# Fitting a helical minibinder to a surface of loops

Protein loops pose an awkward chemical problem. They can expose oily side chains right beside polar backbone groups, so a partner must cover the former while offering hydrogen bonds to the latter. Our site, on a nucleotide modification associated domain-containing protein from Achromobacter, is mostly loops, with phenylalanines set among glycines, prolines and charged residues.

The target sequence: MANVLYSYVVDHDHGRSPNPESGFCTLVHCMHKKKGGKDNIVEKAQVGDWIMGTGGLSKDSAGHGKIIYLMRVDEKIPFKDFLVDPRFNGRWDQRDDHHGNQWALVSSHFHYFGQDALSIAQLPRSLRTLQLEKRGPRYRRDLPEDKVLALTQWMAENQPFGKSGEPCAPLSAHKNCVPTCVTPGCDDTCQATRPTSVEKSRSSC

The starting design, a 73-residue minibinder: MSARRITRRERARLIAAVDRDYLRLQREASEAAKANGGDYARVYRALRRVYLRRRRRVLRLPLSDDDDDDDDD

Backbone model:
């Protein structure tokens, strides 16, 4: 009945988790199994809940006090069904990383700002004074239902739906990986030749 | 020669309508892709292009910030 908003820090916004491409915002590759157990947002959230990613201090993020994205959970589907769903063809999160994922969260009602992350200071005063961030590990979900409604309504009325910005730190190796091959060896080569510290797209959700 | 002006309330109504149409069309395309396959990414890009154009067009309409006659009674 009451919808929950999960808020967490997106330490590394590469456009993979969350992935805002092609009309959906998906949250899939959040956590390895056994790290935090069954306490990750993808396991806990239900259809009708909301997920908000805020900026962290990593160079791959937008800094504190910023909203990177807000999505409504429209679908919660088995991960193996996500892997073959034609709606997500060509997305780089439609991969089995062999981390034991059980679910994928899918939204078609979302706001993704990425590197143009929305400053919390731009919110109305009644929303700015709320504790919207969980600075530190894990997440918070303690925002009262009426405040969740006020925030999501303000967002719907004041921000365009969908992707409006690029990720804070796009995976240049993914985008610059020249398709000299599509074999597993090429994948390793592309990852091995990436000049960045981004060796895995990891989200603290 | 003189451009038609709209009120802030009318603009908000038009934006809401553009937003609703976009979400409806996106849902319909998503359901079709689930049922039939196809190139959803191409359909989405077309829908989004039209959506952003319509939204910008509404935001560019001249406002009548001074239509005091309309509202108060």

Two binder helices lie across a patch that includes the target's Phe24 and Phe161. Each mutant is built from and compared with the current lead, initially the starting design. All structures and shifts in binding here come from computation, not from experiment.

## 1. Tyr51Lys

Tyr51Lys makes the modelled interaction much weaker. In the current lead, Tyr51 on the binder's second helix hydrogen-bonds to the backbone of target Phe161. The mutant has no reliable predicted placement, so its contacts are unknown, but a flexible, charged lysine is plausibly a poor substitute for a hydroxyl held on a rigid ring.

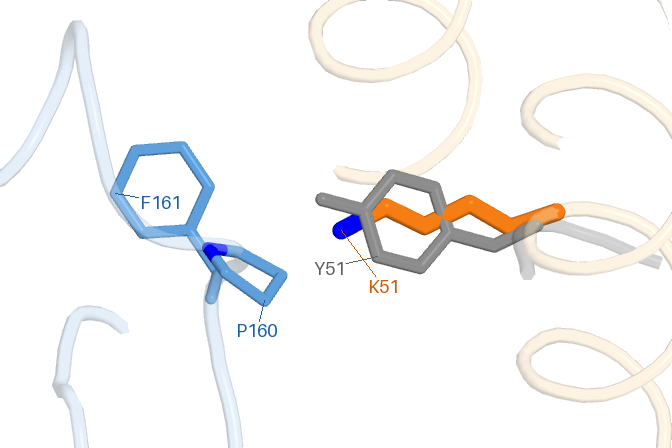
Tyr51Lys overlaid on the lead's pose, with the old side chain gray, the new one orange, and target Pro160 and Phe161 blue. Throughout, dashed lines are the polar contacts of just the one model drawn; the text counts only contacts that most of the models share.

## 2. Arg55Asp

Arg55Asp is computed to be strongly unfavorable. The binder's Arg55, a turn beyond Tyr51, rests against target Pro160. Aspartate shortens the side chain and reverses its charge, and either change could explain why no convincing complex emerges.

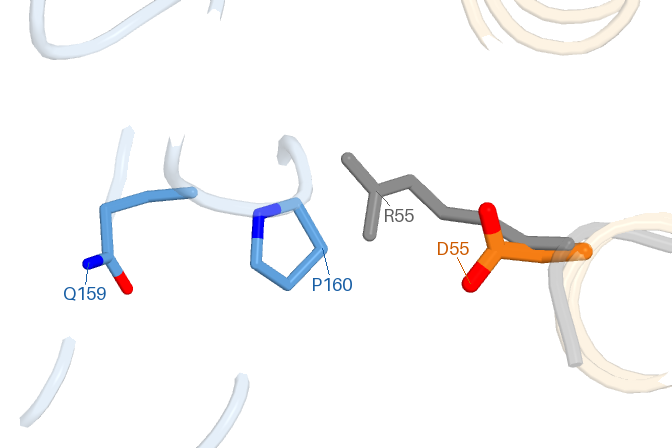
Arg55Asp overlaid on the lead's pose, beside target Gln159 and Pro160.

## 3. Tyr51Arg

With Tyr51Arg, the modelled interaction weakens sharply. Arginine can donate hydrogen bonds, yet nothing shows it taking over tyrosine's bond to target Phe161, as the binder's position becomes uncertain. Together with the lysine result, this suggests that position 51 needs its ring, dislikes positive charge, or both.

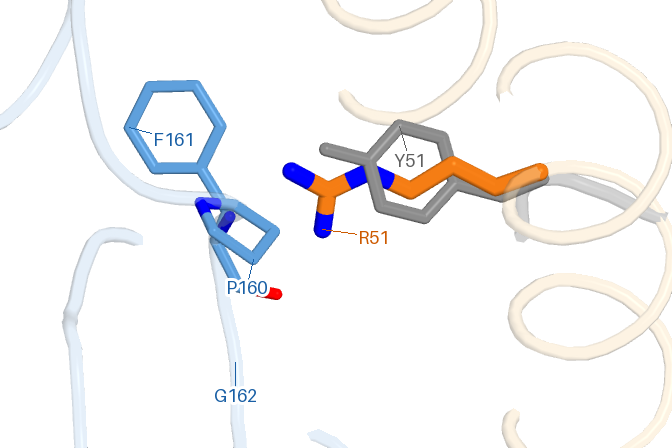
Tyr51Arg superimposed on the lead, with target Pro160, Phe161 and Gly162.

## 4. Lys34Arg, Tyr51Phe and Arg55Leu

Combining Lys34Arg, Tyr51Phe and Arg55Leu is computed to be highly unfavorable. Binder position 34, on the first helix beside target Arg87, stays positive. Phenylalanine lacks the hydroxyl that Tyr51 offers target Phe161, and leucine shortens the reach toward target Pro160. Without a dependable structure, these effects cannot be separated.

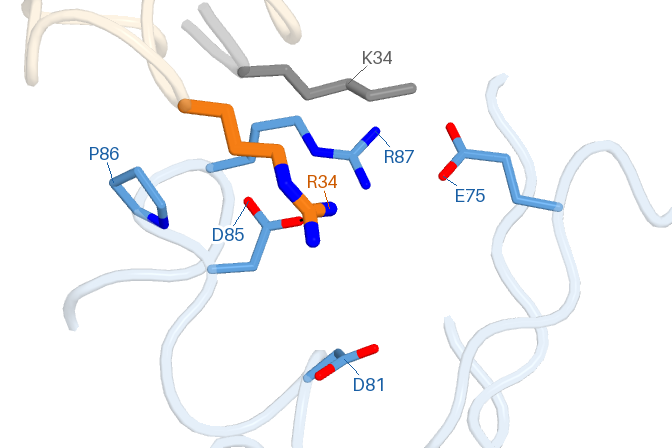
Lys34Arg with target Glu75, Asp81, Asp85, Pro86 and Arg87.

## 5. Tyr44Trp

The modelled interaction gets far weaker with Tyr44Trp. Tyr44, on the binder's second helix, lies against target Ser22 and Gly23. Tryptophan is also aromatic, but its larger ring system may not fit this close approach to the backbone. The mutant's placement is too uncertain to check.

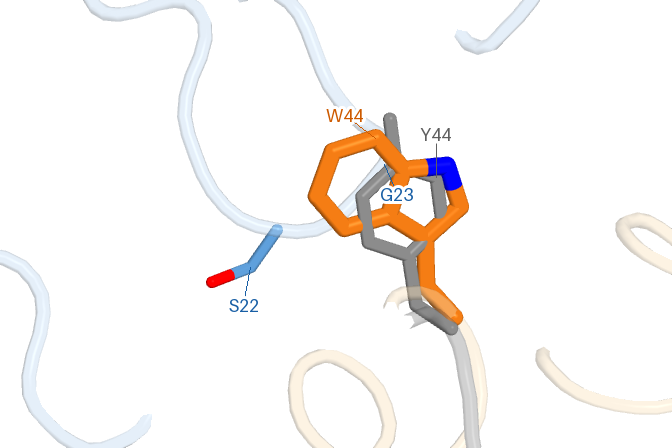
Tyr44Trp overlaid on the lead's pose, beside target Ser22 and Gly23.

## 6. Arg55His

Arg55His greatly weakens the modelled interaction. A ring could in principle stack against target Pro160, where the arginine sits, but no clear arrangement appears. Histidine is shorter and mostly neutral, so it may lack the necessary reach or charge.

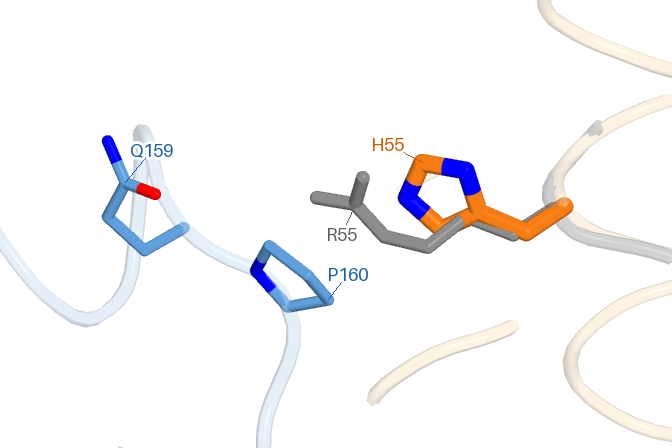
Arg55His superimposed on the lead, with target Gln159 and Pro160.

## 7. Ser30Lys

The substitution Ser30Lys is computed to be very unfavorable. Ser30, on the binder's first helix, tucks against target Phe24 and hydrogen-bonds to target Arg87. The mutant's contacts are unresolved, but lysine probably crowds this spot while bringing a positive charge close to another.

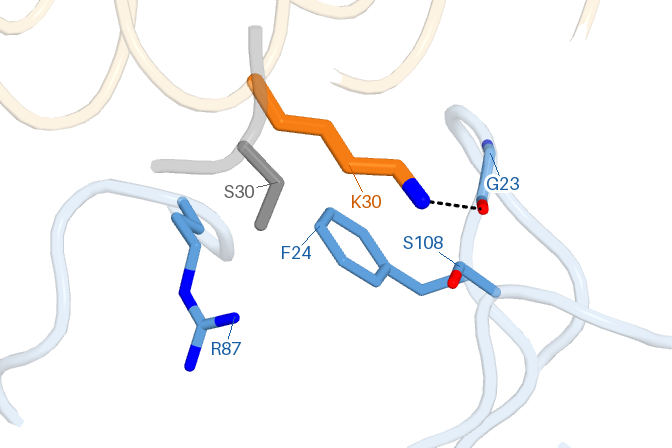
Ser30Lys among target Gly23, Phe24, Arg87 and Ser108.

## 8. Arg55Gln

A much weaker modelled interaction follows from Arg55Gln. Glutamine is polar and flexible, yet gives no dependable replacement for the contact with target Pro160. Since it is neutral, the earlier aspartate result looks like more than a problem of negative charge: losing arginine itself seems costly.

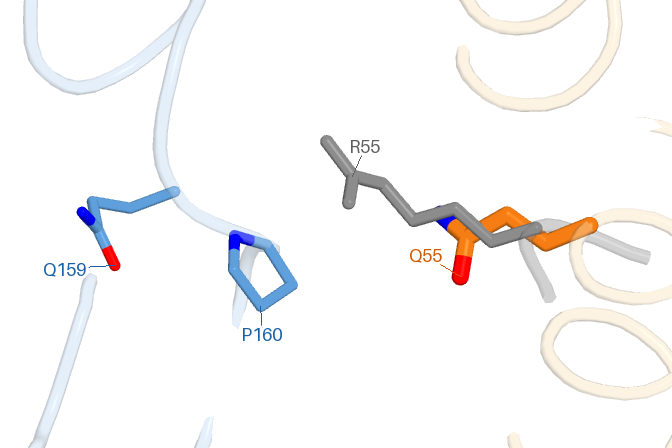
Arg55Gln overlaid on the lead's pose, near target Gln159 and Pro160.

## 9. Gln26Val, Tyr44Lys and Arg55Lys

Together, Gln26Val, Tyr44Lys and Arg55Lys leave the modelled interaction far weaker. On the first helix, valine cannot reproduce Gln26's hydrogen bond to the backbone of target Ser108. The lysines replace the ring against target Ser22 and Gly23 and the arginine against target Pro160. Keeping position 55 positive is not enough to give this combination a well-defined complex.

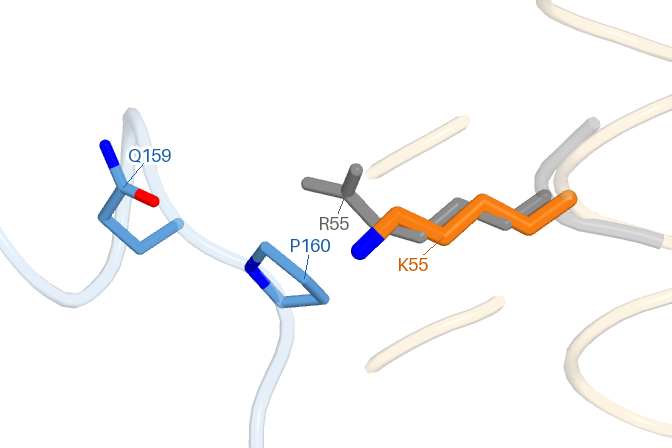
Arg55Lys superimposed on the lead, beside target Gln159 and Pro160.

## 10. Asp19Asn, Tyr44Lys and Arg48Lys

The set Asp19Asn, Tyr44Lys and Arg48Lys is computed to be strongly unfavorable. In the current lead, Asp19 on the first helix touches target Phe161, while Arg48 on the second bonds to the backbone of target Phe161 and Lys163. Disturbing that bridge or losing the Tyr44 ring could be responsible, but there is no trustworthy structure to consult.

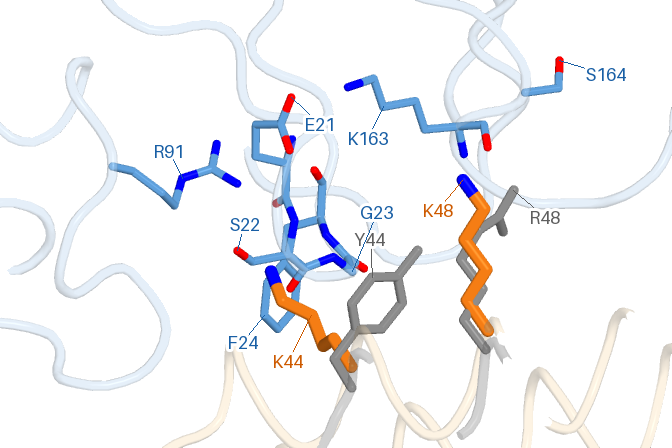
Arg48Lys and Tyr44Lys overlaid on the lead's pose, with target residues including Ser22, Gly23 and Lys163.

## 11. Lys34Trp, Tyr40Glu and Arg55Leu

With Lys34Trp, Tyr40Glu and Arg55Leu, the modelled interaction gets much weaker. Tyr40, on the binder's second helix, leans on target Phe24, a nonpolar partner ill suited to glutamate. The mutant also adds bulk near target Arg87 and gives up Arg55. Any of these might explain its uncertain placement.

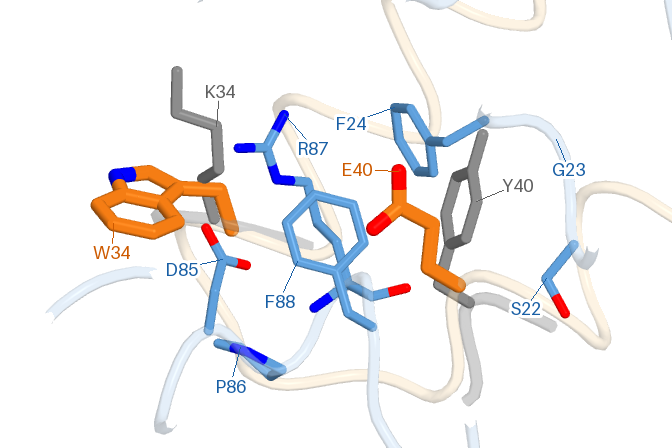
Tyr40Glu and Lys34Trp superimposed on the lead, with target residues including Phe24, Pro86 and Arg87.

## 12. Lys34Arg

Lys34Arg alone makes the modelled interaction much stronger, and this mutant becomes the current lead. Like the lysine, Arg34 lies against target Arg87 despite their shared charge, but it adds a salt bridge to target Glu75. Its broad guanidinium group may reach acidic partners more easily.

Contacts also appear elsewhere: binder Tyr22 meets target Phe161, binder Gln26 meets target Phe24, and binder Tyr40 meets target Ser22. In hindsight, mutant 4 probably suffers from Tyr51Phe, Arg55Leu or both.

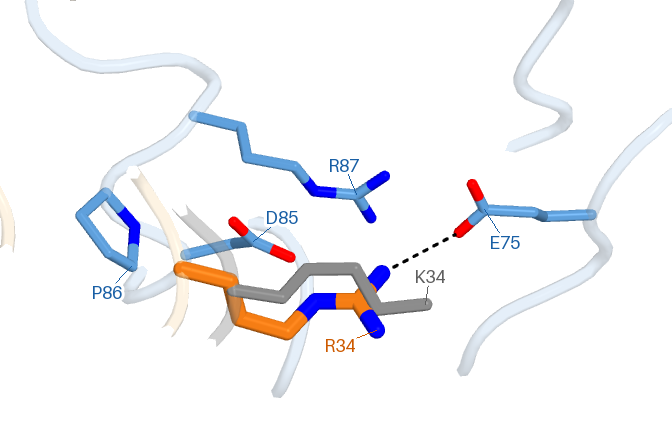
Lys34Arg with target Glu75, Asp85, Pro86 and Arg87.

## 13. Ala12Val, Asp19Glu and Tyr22Lys

Adding Ala12Val, Asp19Glu and Tyr22Lys is computed to be highly unfavorable. All sit on the binder's first helix, where Ala12 has no consistent partner but Asp19 and Tyr22 both touch target Phe161. Trading an aromatic neighbor of that ring for a charge is a plausible cause, though it is not isolated and the new contacts cannot be assigned.

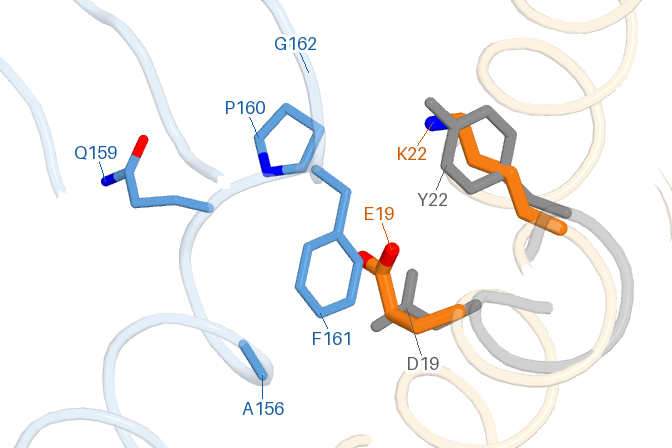
Tyr22Lys and Asp19Glu overlaid on the lead's pose, with target residues including Ala156 and Phe161.

## 14. Arg48Lys

The modelled interaction weakens greatly with Arg48Lys. Binder Arg48 lies over target Gly162 and hydrogen-bonds to the backbone on either side, at Phe161 and Lys163. Lysine keeps the charge but yields no settled complex, suggesting that arginine's forked arrangement of donors matters here.

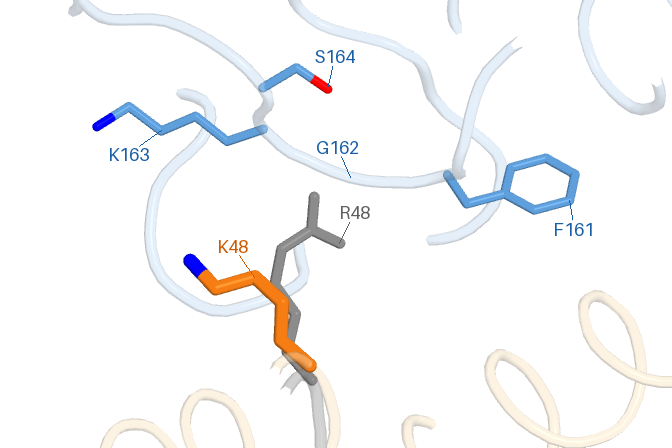
Arg48Lys superimposed on the lead, beside target Phe161 through Ser164.

## 15. Gln26Leu, Glu31Ala and Arg54Lys

Gln26Leu, Glu31Ala and Arg54Lys leave the modelled interaction essentially unchanged and are not carried forward. In the current lead, Gln26 hydrogen-bonds to the target's Ser108 and Gly23 backbone and touches its Phe24. Leucine simply rests on Gly23, and binder Tyr22 loses contact with target Phe161. Binder positions 31 and 54 make no lasting contact before or after. The contacts do not explain why these losses cost so little.

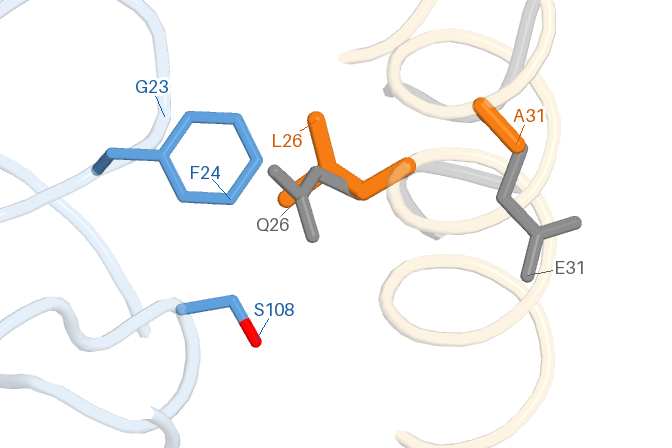
Gln26Leu and Glu31Ala, with target Gly23, Phe24 and Ser108.

## 16. Asp19Asn, Leu23Phe and Leu59Arg

The combination of Asp19Asn, Leu23Phe and Leu59Arg is computed to be favorable and is kept. Asn19 still touches target Phe161 and now bonds to the backbone of target Ala156, plausibly because an amide can donate a hydrogen bond where a carboxylate cannot. On the same helix, Phe23 retains leucine's contacts with target His109 and Phe161, both aromatic, but not with Ser108. On the second helix, Arg59 reaches the backbone of target Glu157, whereas leucine has no regular partner.

Elsewhere, binder Ala12 and Ile15 settle against target Glu157, and binder Arg55 shifts its backbone bond from target Ala156 to Asn158. Binder Tyr51 and Leu52 lose their packing against target Pro160. No single substitution can take the credit.

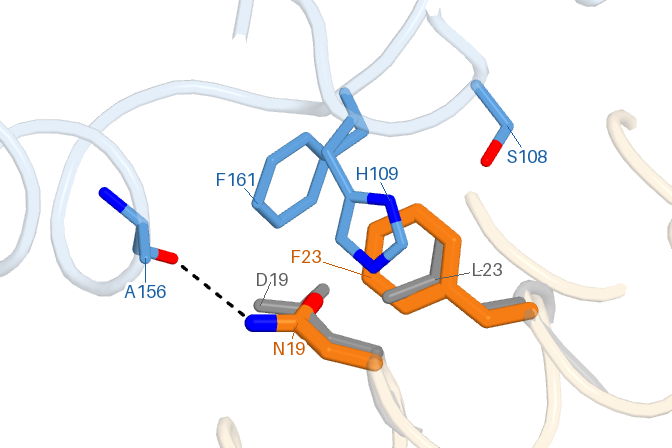
Leu23Phe and Asp19Asn with target Ser108, His109, Ala156 and Phe161.

## What this target wants

The best design overall is mutant 16, which carries Asp19Asn, Leu23Phe, Lys34Arg and Leu59Arg. Its interface is confidently predicted, and its modelled interaction is far stronger than the starting design's.

Its sequence: MSARRITRRERARLIAAVNRDYFRLQREASEAARANGGDYARVYRALRRVYLRRRRRVRRLPLSDDDDDDDDD

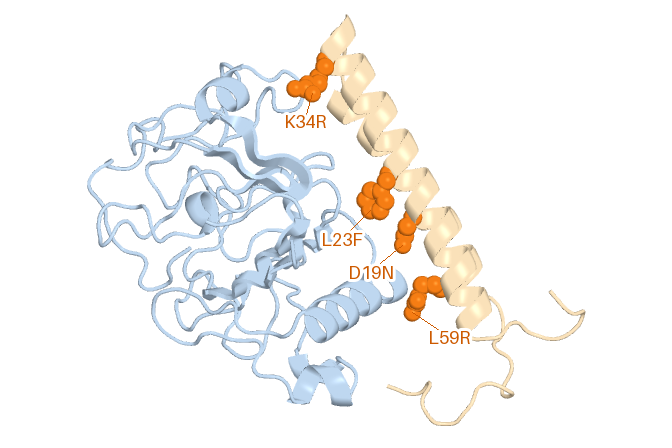
The final complex, with the target pale blue, the binder pale orange and the substituted side chains as orange spheres.

The predictions favor a binder that covers the target's phenylalanines and hydrogen-bonds to the nearby backbone. Binder Tyr22 and Phe23 meet target Phe161, while Tyr40 and a small Ser30 meet target Phe24, with binder Tyr44 on the adjoining loop residues. The binder's Arg48, Tyr51 and Arg55 supply backbone bonds and tolerate none of the replacements tried. Arginine at binder position 34 is the clearest single gain, although its acidic partner on the target changes from Glu75 to Asp85 in the final model. Asn19, Phe23 and Arg59 are favored as a group, and position 26 appears more forgiving.

The models argue against lysine at binder positions 30 and 48, tryptophan at 44, a positive side chain at 51 and a shorter one at 55. On these loops, they favor matching a side chain's shape and hydrogen-bonding geometry as well as its charge.